# Substitutions in a helical minibinder against a BadM/Rrf2 family regulator

The surface covered by the binder on its target, a BadM/Rrf2 family transcriptional regulator, had two parts. Helices near the N-terminus presented an aromatic patch edged by charged residues, while a stretch near the C-terminus offered hydrophobic side chains and exposed backbone. All structures and outcomes described here were computed, by predicting each complex and scoring its interface, and none was measured.

Target sequence: MKSTKFVTCCYIMSFVAAHAPQQLSTATIAKWVDTHAARARQLVSLLVKAELLKSVRGGAGGVMLNRKPTQITLFDIYVAAGDTDSSFFHIDNPFSAWSDHCSVHDVLVGVRADVAKQARKSLKAVKLSDVFVPWSEMASDR

Starting binder, 81 residues: DKLFKEARKIFFQILSLYAKAQRKNKDTPELRKARRKGYKAGIKLFKVQDNKKASDKEKKKSIKKAKKALKKFQKVAKENQ

Modelled complex:
């Protein structure tokens, strides 16, 4: 089973954060996160577009964090990866031809909305620094 | 390659344990020292593995050091919770 875009983006962000402030090439990221080069480029591009990573110009190029790990939530990564509420489960309405008021369908839509709401709340509560120690902590002795 | 796959596994095990230890909000001098040593070994492991000029001997040595640091970190983490 292949990891979702969200999960792979979390591994990419954690890997980049572990090496901050050192920039990393997408080739290195692909190798260490164990994903194809094309997929790594796609996901890194999404993270740069979301301003979670920044591209470093000149030479071979590369990426580094654009925000402190304490300022990045898993929800930020989730949004950047492009996942939607429908990613939790798909709901067909097999009875749509019978009635506009199918209570089973309405209940399932409501449940999916509640799951999405709780998932967003949980994702917003977890910072990248909770997944991996921020480089600022490495620079200051505690 | 088998050597690299092992190195990658150890690197992410160190990161995972580091993050778990951070979230417990318990921070003894022994646990802090083990986290620092684990992190340093993990970064060294990465640098050696990513170095085109590093020998297989150097790569195996960095894996051994990272494994040792990981084992010590795991032991200290268990003893502190």
């Amino acid at each position: 089973m292949k990891s979702t875009k969200f999960v792979t983006c979390c591994y990419i962000m954690s890997f980049v954060a572990a090496h901050a402030p050192q920039q990393l090439s997408t080739a290195t990221i692909a190798k260490w996160v164990d994903t194809h080069a094309a997929r790594a480029r796609q996901l890194v591009s999404l993270l740069v577009k979301a301003e979670l990573l920044k591209s470093v110009r000149g030479g071979a190029g590369g990426v580094m964090l654009n925000r402190k790990p304490t300022q990045i939530t898993l929800f930020d990564i989730y949004v950047a990866a492009g996942d939607t509420d429908s990613s939790f489960f798909h709901i067909d309405n097999p009875f749509s031809a019978w009635s506009d008021h199918c209570s089973v369908h309405d209940v399932l839509v409501g449940v999916r909305a509640d799951v999405a709401k709780q998932a967003r709340k949980s994702l917003k509560a977890v910072k990248l620094s909770d997944v991996f120690v921020p480089w600022s902590e490495m620079a200051s002795d505690r | 390659d088998k050597l690299f796959k092992e190195a990658r596994k150890i690197f992410f095990q160190i990161l995972s344990l580091y993050a778990k230890a951070q979230r417990k909000n318990k921070d003894t001098p022994e646990l802090r020292k083990a986290r620092r040593k684990g992190y340093k070994a993990g970064i060294k492991l990465f640098k050696v593995q990513d170095n085109k000029k590093a020998s297989d001997k150097e790569k195996k040595k960095s894996i051994k050091k990272a494994k040792k640091a990981l084992k010590k970190f795991q032991k200290v983490a268990k003893e502190n919770q």

Binder Phe4, Phe11, Phe12 and Phe46 covered the patch formed by target Phe15, His19 and Trp32. Binder Leu15, Tyr18 and Tyr39 lay against the second part, around target Phe132 and Val133. Each trial altered the best binder so far, called the reference, and was compared with it.

## Trial 1: Arg8Asn + Ala19Lys

Arg8Asn + Ala19Lys was strongly disfavored by the calculation. In the binder's first helix, Arg8 had formed a salt bridge with target Asp34, hydrogen-bonded to the Lys31 backbone and rested on Trp32, while Ala19 had touched target Val131. The variant could not be placed reliably. Losing arginine's charge and reach, or crowding the alanine site, might have been responsible.

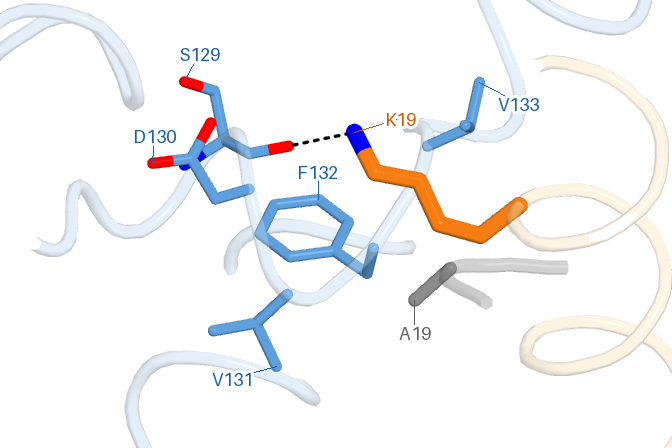
Ala19Lys beside target Ser129 to Val133, with the old side chain gray, the new one orange and target residues blue. Dashes in these pictures mark polar contacts in a single prediction; the text follows the consensus of the predictions, so the two can differ.

## Trial 2: Phe4Tyr

Phe4Tyr was far inferior by the score. The original ring, early in the first helix, had lain against target Lys31 and Trp32. Tyrosine added only a hydroxyl, which perhaps suited this nonpolar contact poorly, but no dependable model emerged to show it.

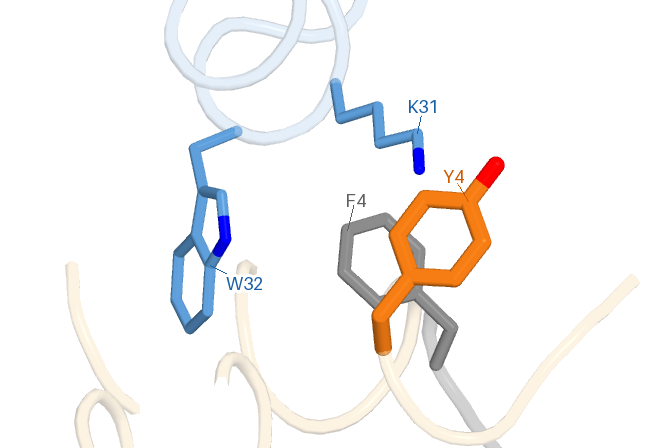
Phe4Tyr with target Lys31 and Trp32.

## Trial 3: Ala19Met

With Ala19Met, the modelled interaction got weaker. The binder's position became uncertain, possibly because the spot where alanine met target Val131 had little room for a long side chain.

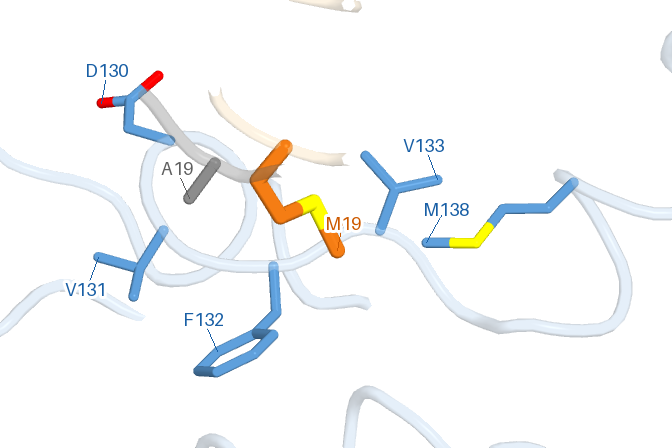
Ala19Met with target Asp130 to Val133 and Met138.

## Trial 4: Arg35Tyr

Arg35Tyr was predicted to be highly deleterious. This second-helix arginine had made no steady contact with the target, and the variant had no reliable placement, so the contacts left the result unexplained.

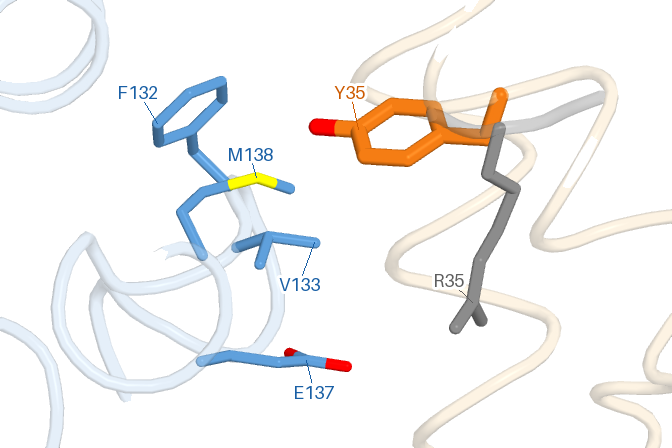
Arg35Tyr, laid onto the reference pose, with target Phe132, Val133, Glu137 and Met138.

## Trial 5: Arg36Leu

The calculation disfavored Arg36Leu. Binder Arg36, on the second helix, had only grazed target Arg142, which hardly explained why the predicted complex became uncertain.

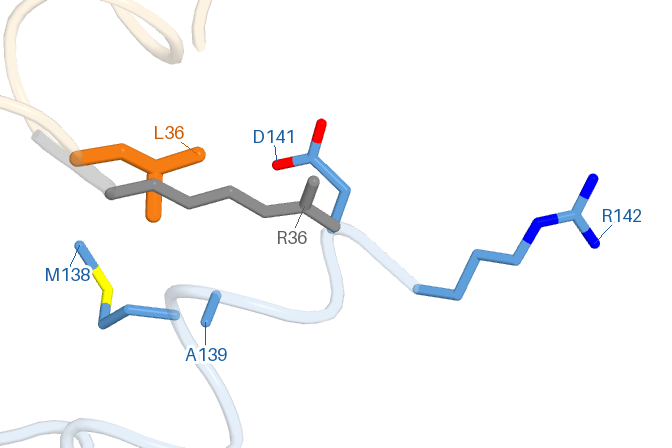
Arg36Leu with target Met138, Ala139, Asp141 and Arg142.

## Trial 6: Leu15Ile + Arg23Glu

Leu15Ile + Arg23Glu was predicted to be neutral and was not kept. In the first helix, isoleucine still touched target Ala18 but traded Phe132 for Ser14, and glutamate lost arginine's contacts with target Asp130. Binder Tyr39 moved its hydrogen bond from the backbone of target Ala18 to that of Val133. These and other shifts may have offset one another.

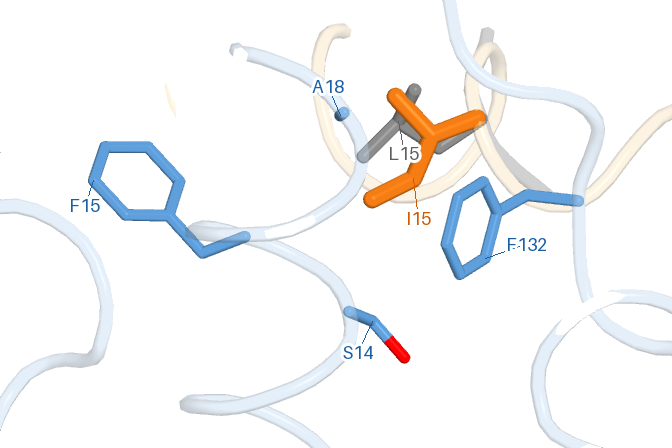
Leu15Ile with target Ser14, Phe15, Ala18 and Phe132.

## Trial 7: Arg8Ile + Phe46Thr

The modelled interaction got much weaker with Arg8Ile + Phe46Thr. From the second helix, Phe46 had reached target Phe15, His19, Leu24, Thr28 and Trp32. Threonine was probably too small to fill that space, and isoleucine could not reproduce the polar contacts of binder Arg8. Either could have caused the failure to find a convincing arrangement.

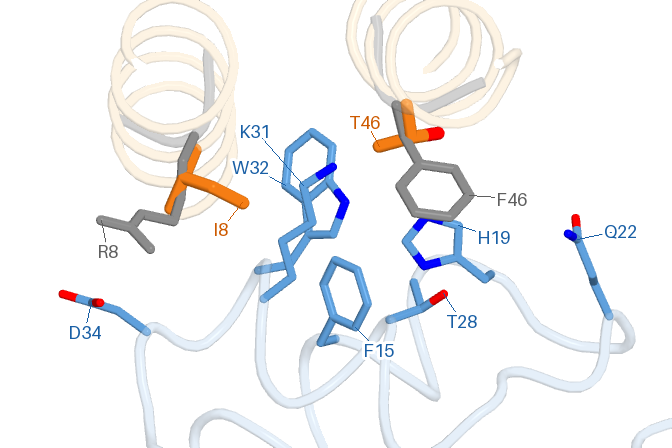
Arg8Ile + Phe46Thr, laid onto the reference pose, with target residues including Phe15, His19, Trp32 and Asp34.

## Trial 8: Phe4Tyr + Arg8His

By the score, Phe4Tyr + Arg8His was greatly inferior. The complex was poorly defined. Histidine, shorter and mostly uncharged, was an unlikely replacement for arginine opposite target Asp34, but Phe4Tyr alone had already produced a large loss.

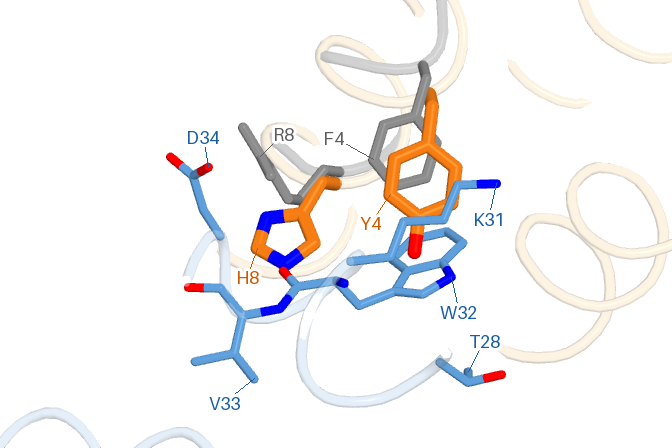
Phe4Tyr + Arg8His, laid onto the reference pose, with target Thr28 and Lys31 to Asp34.

## Trial 9: Gln22Lys

Gln22Lys left the modelled interaction about the same, and the reference stayed. This first-helix residue exchanged packing against target Val133 for a salt bridge with Glu137, while binder Phe46 lost touch with target Leu24. The new charge pair may merely have repaid the lost packing.

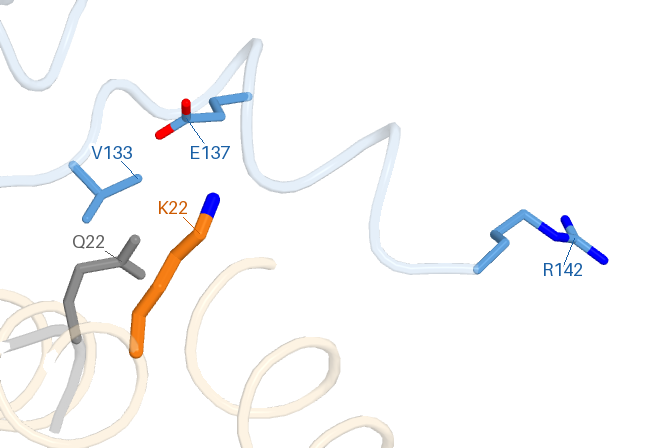
Gln22Lys with target Val133, Glu137 and Arg142.

## Trial 10: Tyr18Ile + Arg23Met

Tyr18Ile + Arg23Met was predicted to be deleterious. Binder Tyr18 had leaned on target Val133 and Met138, and binder Arg23 had hydrogen-bonded to the backbone of target Asp130. Removing both the ring and the donor may have loosened this end of the first helix, though the model was too uncertain to tell.

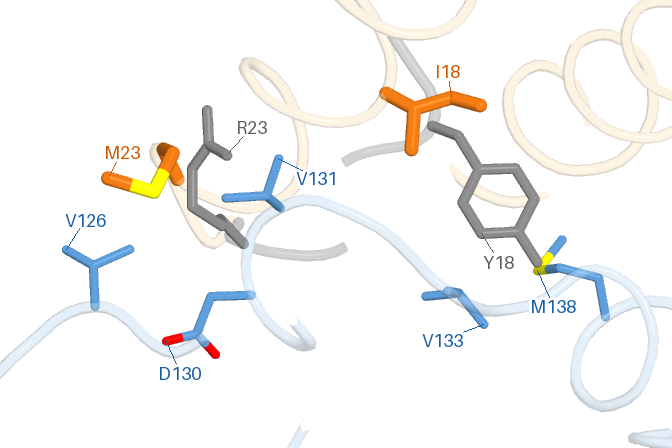
Tyr18Ile + Arg23Met with target Val126, Asp130, Val131, Val133 and Met138.

## Trial 11: Asp50Glu

Asp50Glu was strongly favored by the calculation and gave the new reference. On the second helix, aspartate had only brushed target Thr28 and Trp32. Glutamate formed a salt bridge with target Lys31 and both hydrogen-bonded to and lay against Trp32, although binder Phe46 lost its contact with target Leu24. Since the charge was unchanged, the gain probably came from the reach of one extra methylene group.

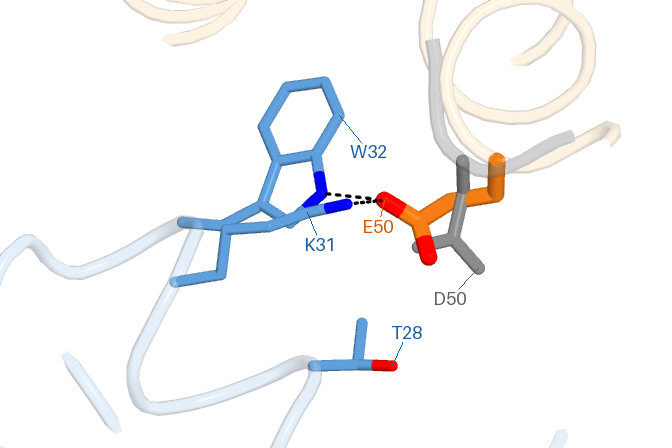
Asp50Glu with target Thr28, Lys31 and Trp32.

## Trial 12: Phe4Val

Phe4Val made the modelled interaction much weaker. Valine still touched target Lys31 but no longer reached Trp32. Together with Phe4Tyr, this suggested that the site needed a side chain both large and wholly nonpolar.

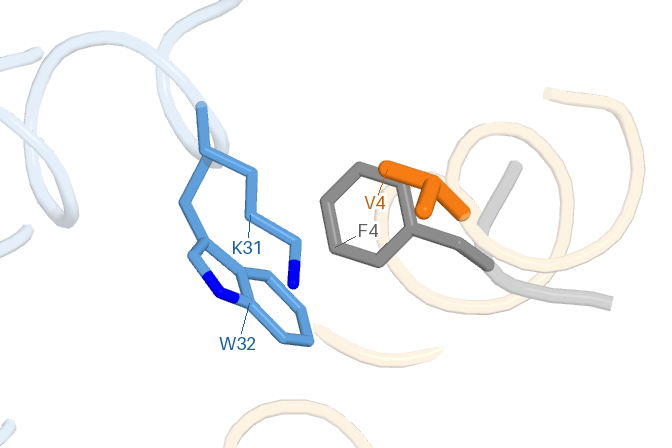
Phe4Val with target Lys31 and Trp32.

## Trial 13: Gln22Tyr

Gln22Tyr was inferior by the score. In the current reference, binder Gln22 hydrogen-bonded to the backbone of target Ser129, whereas tyrosine found no stable contact. A flexible amide apparently suited this backbone better than a bulky ring.

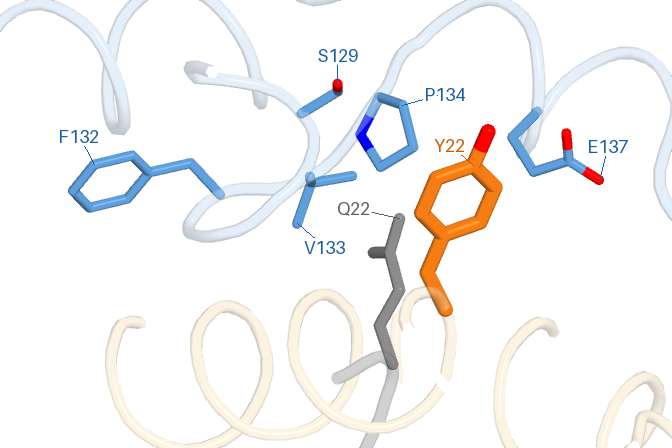
Gln22Tyr with target Ser129, Phe132, Val133, Pro134 and Glu137.

## Trial 14: Ile43Met + Gln49Met

Ile43Met + Gln49Met was predicted to be beneficial, and both second-helix substitutions joined Asp50Glu in the reference. Met43 settled against target Ala18 and His19, which isoleucine had scarcely reached, and Met49 kept glutamine's contact with target Trp32. Elsewhere, binder Tyr18 gained a hydrogen bond to the target Val133 backbone, and binder Arg32 and Tyr39 met target Trp135 and Phe132, respectively, while binder Leu15 left target Ala18. Better nonpolar packing was a plausible cause, but neither methionine was tested alone.

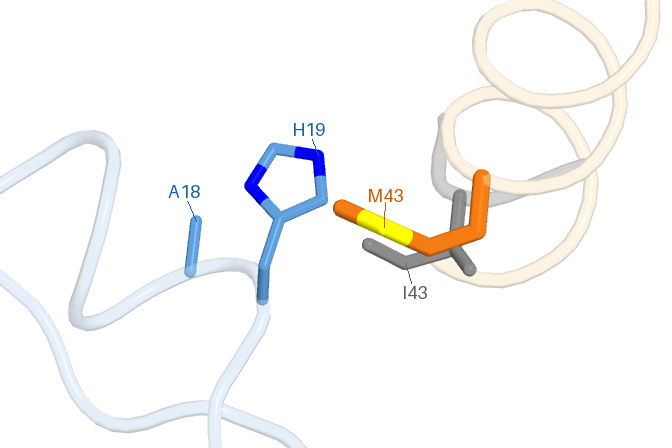
Ile43Met with target Ala18 and His19.

## Trial 15: Gln22Tyr + Arg36Lys

Gln22Tyr + Arg36Lys was disfavored by the calculation. Tyrosine touched target Val133 and Glu137 but gave up glutamine's hydrogen bonds to the Ser129 and Val133 backbones. Lysine lay against target Met138 where arginine had met Trp135, and binder Tyr18 and Arg32 lost their recently gained contacts. The result echoed Gln22Tyr alone, leaving lysine's share unclear.

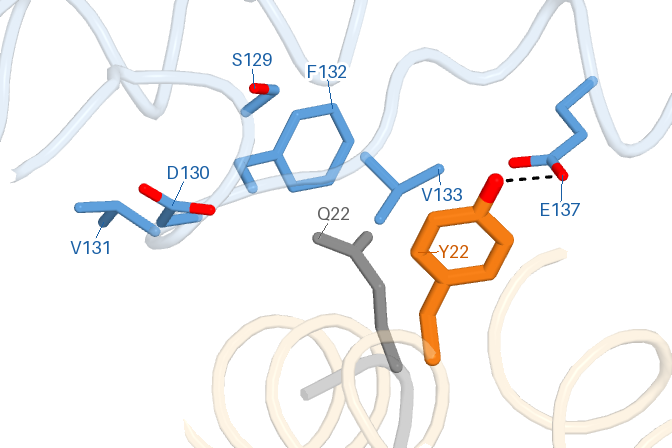
Gln22Tyr with target Ser129 to Val133 and Glu137.

## Trial 16: Phe4Arg + Arg8Met

Phe4Arg + Arg8Met was predicted to be severely deleterious. No trustworthy complex resulted. A positive charge replacing the ring beside target Lys31, and the loss of a charged partner for target Asp34, were both possible causes.

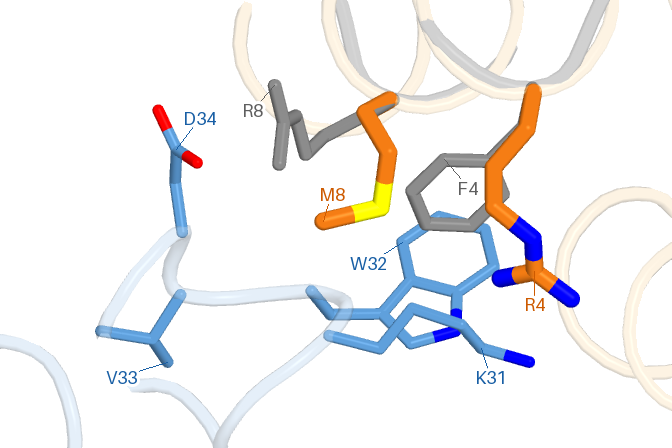
Phe4Arg + Arg8Met, laid onto the reference pose, with target Lys31 to Asp34.

## Trial 17: Phe12Trp

Phe12Trp was about equal to the reference by the score and was not carried forward. The larger first-helix ring stayed on target Phe15, reached Tyr11, and swapped packing against Trp32 for a hydrogen bond to its backbone. Binder Tyr18 meanwhile lost its contacts with target Trp135, perhaps cancelling any gain.

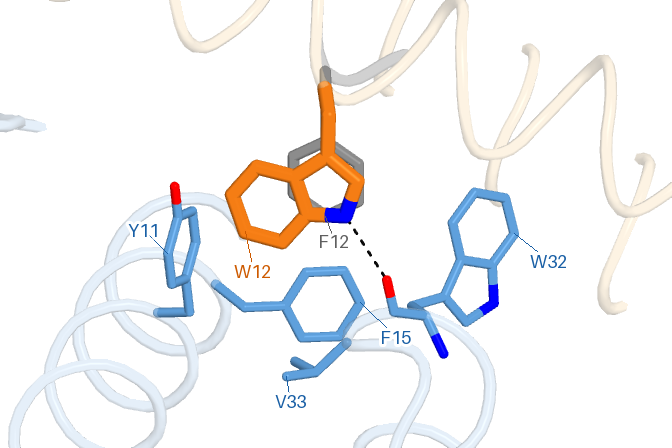
Phe12Trp with target Tyr11, Phe15, Trp32 and Val33.

## The final design: Ile43Met + Gln49Met + Asp50Glu

The best design carried these three substitutions and was far superior to the start by the score, with a confidently predicted interface.

Final sequence: DKLFKEARKIFFQILSLYAKAQRKNKDTPELRKARRKGYKAGMKLFKVMENKKASDKEKKKSIKKAKKALKKFQKVAKENQ

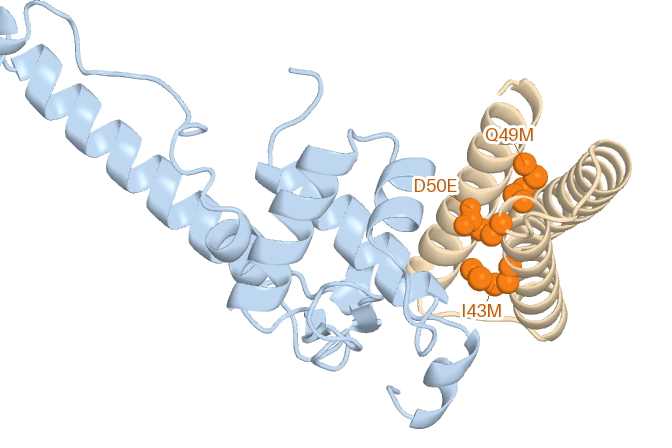
The whole final complex, with the target pale blue, the binder pale orange and the side chains that differ from the start as orange spheres.

## What this target wanted from a binder

The predictions favored surrounding target Trp32 and its neighbors with nonpolar side chains: binder Phe4, Phe11, Phe12 and Phe46, extended by the pair Met43 and Met49. Position 12 also tolerated tryptophan. At the rim they favored long, complementary charges, most clearly binder Glu50 opposite target Lys31. Binder Arg8 opposite target Asp34 also looked important, though it, like Phe46, was never changed alone.

Along the target's C-terminal stretch, the favored design combined packing with hydrogen bonds to the backbone through binder Tyr18 and Gln22, supported by packing from Tyr39, Arg32 and Arg36.

The predictions argued against a smaller or more polar residue at binder position 4, long side chains at 19 and tyrosine at 22. They also disfavored Arg35Tyr and Arg36Leu, so a residue with little visible contact was not necessarily free to change.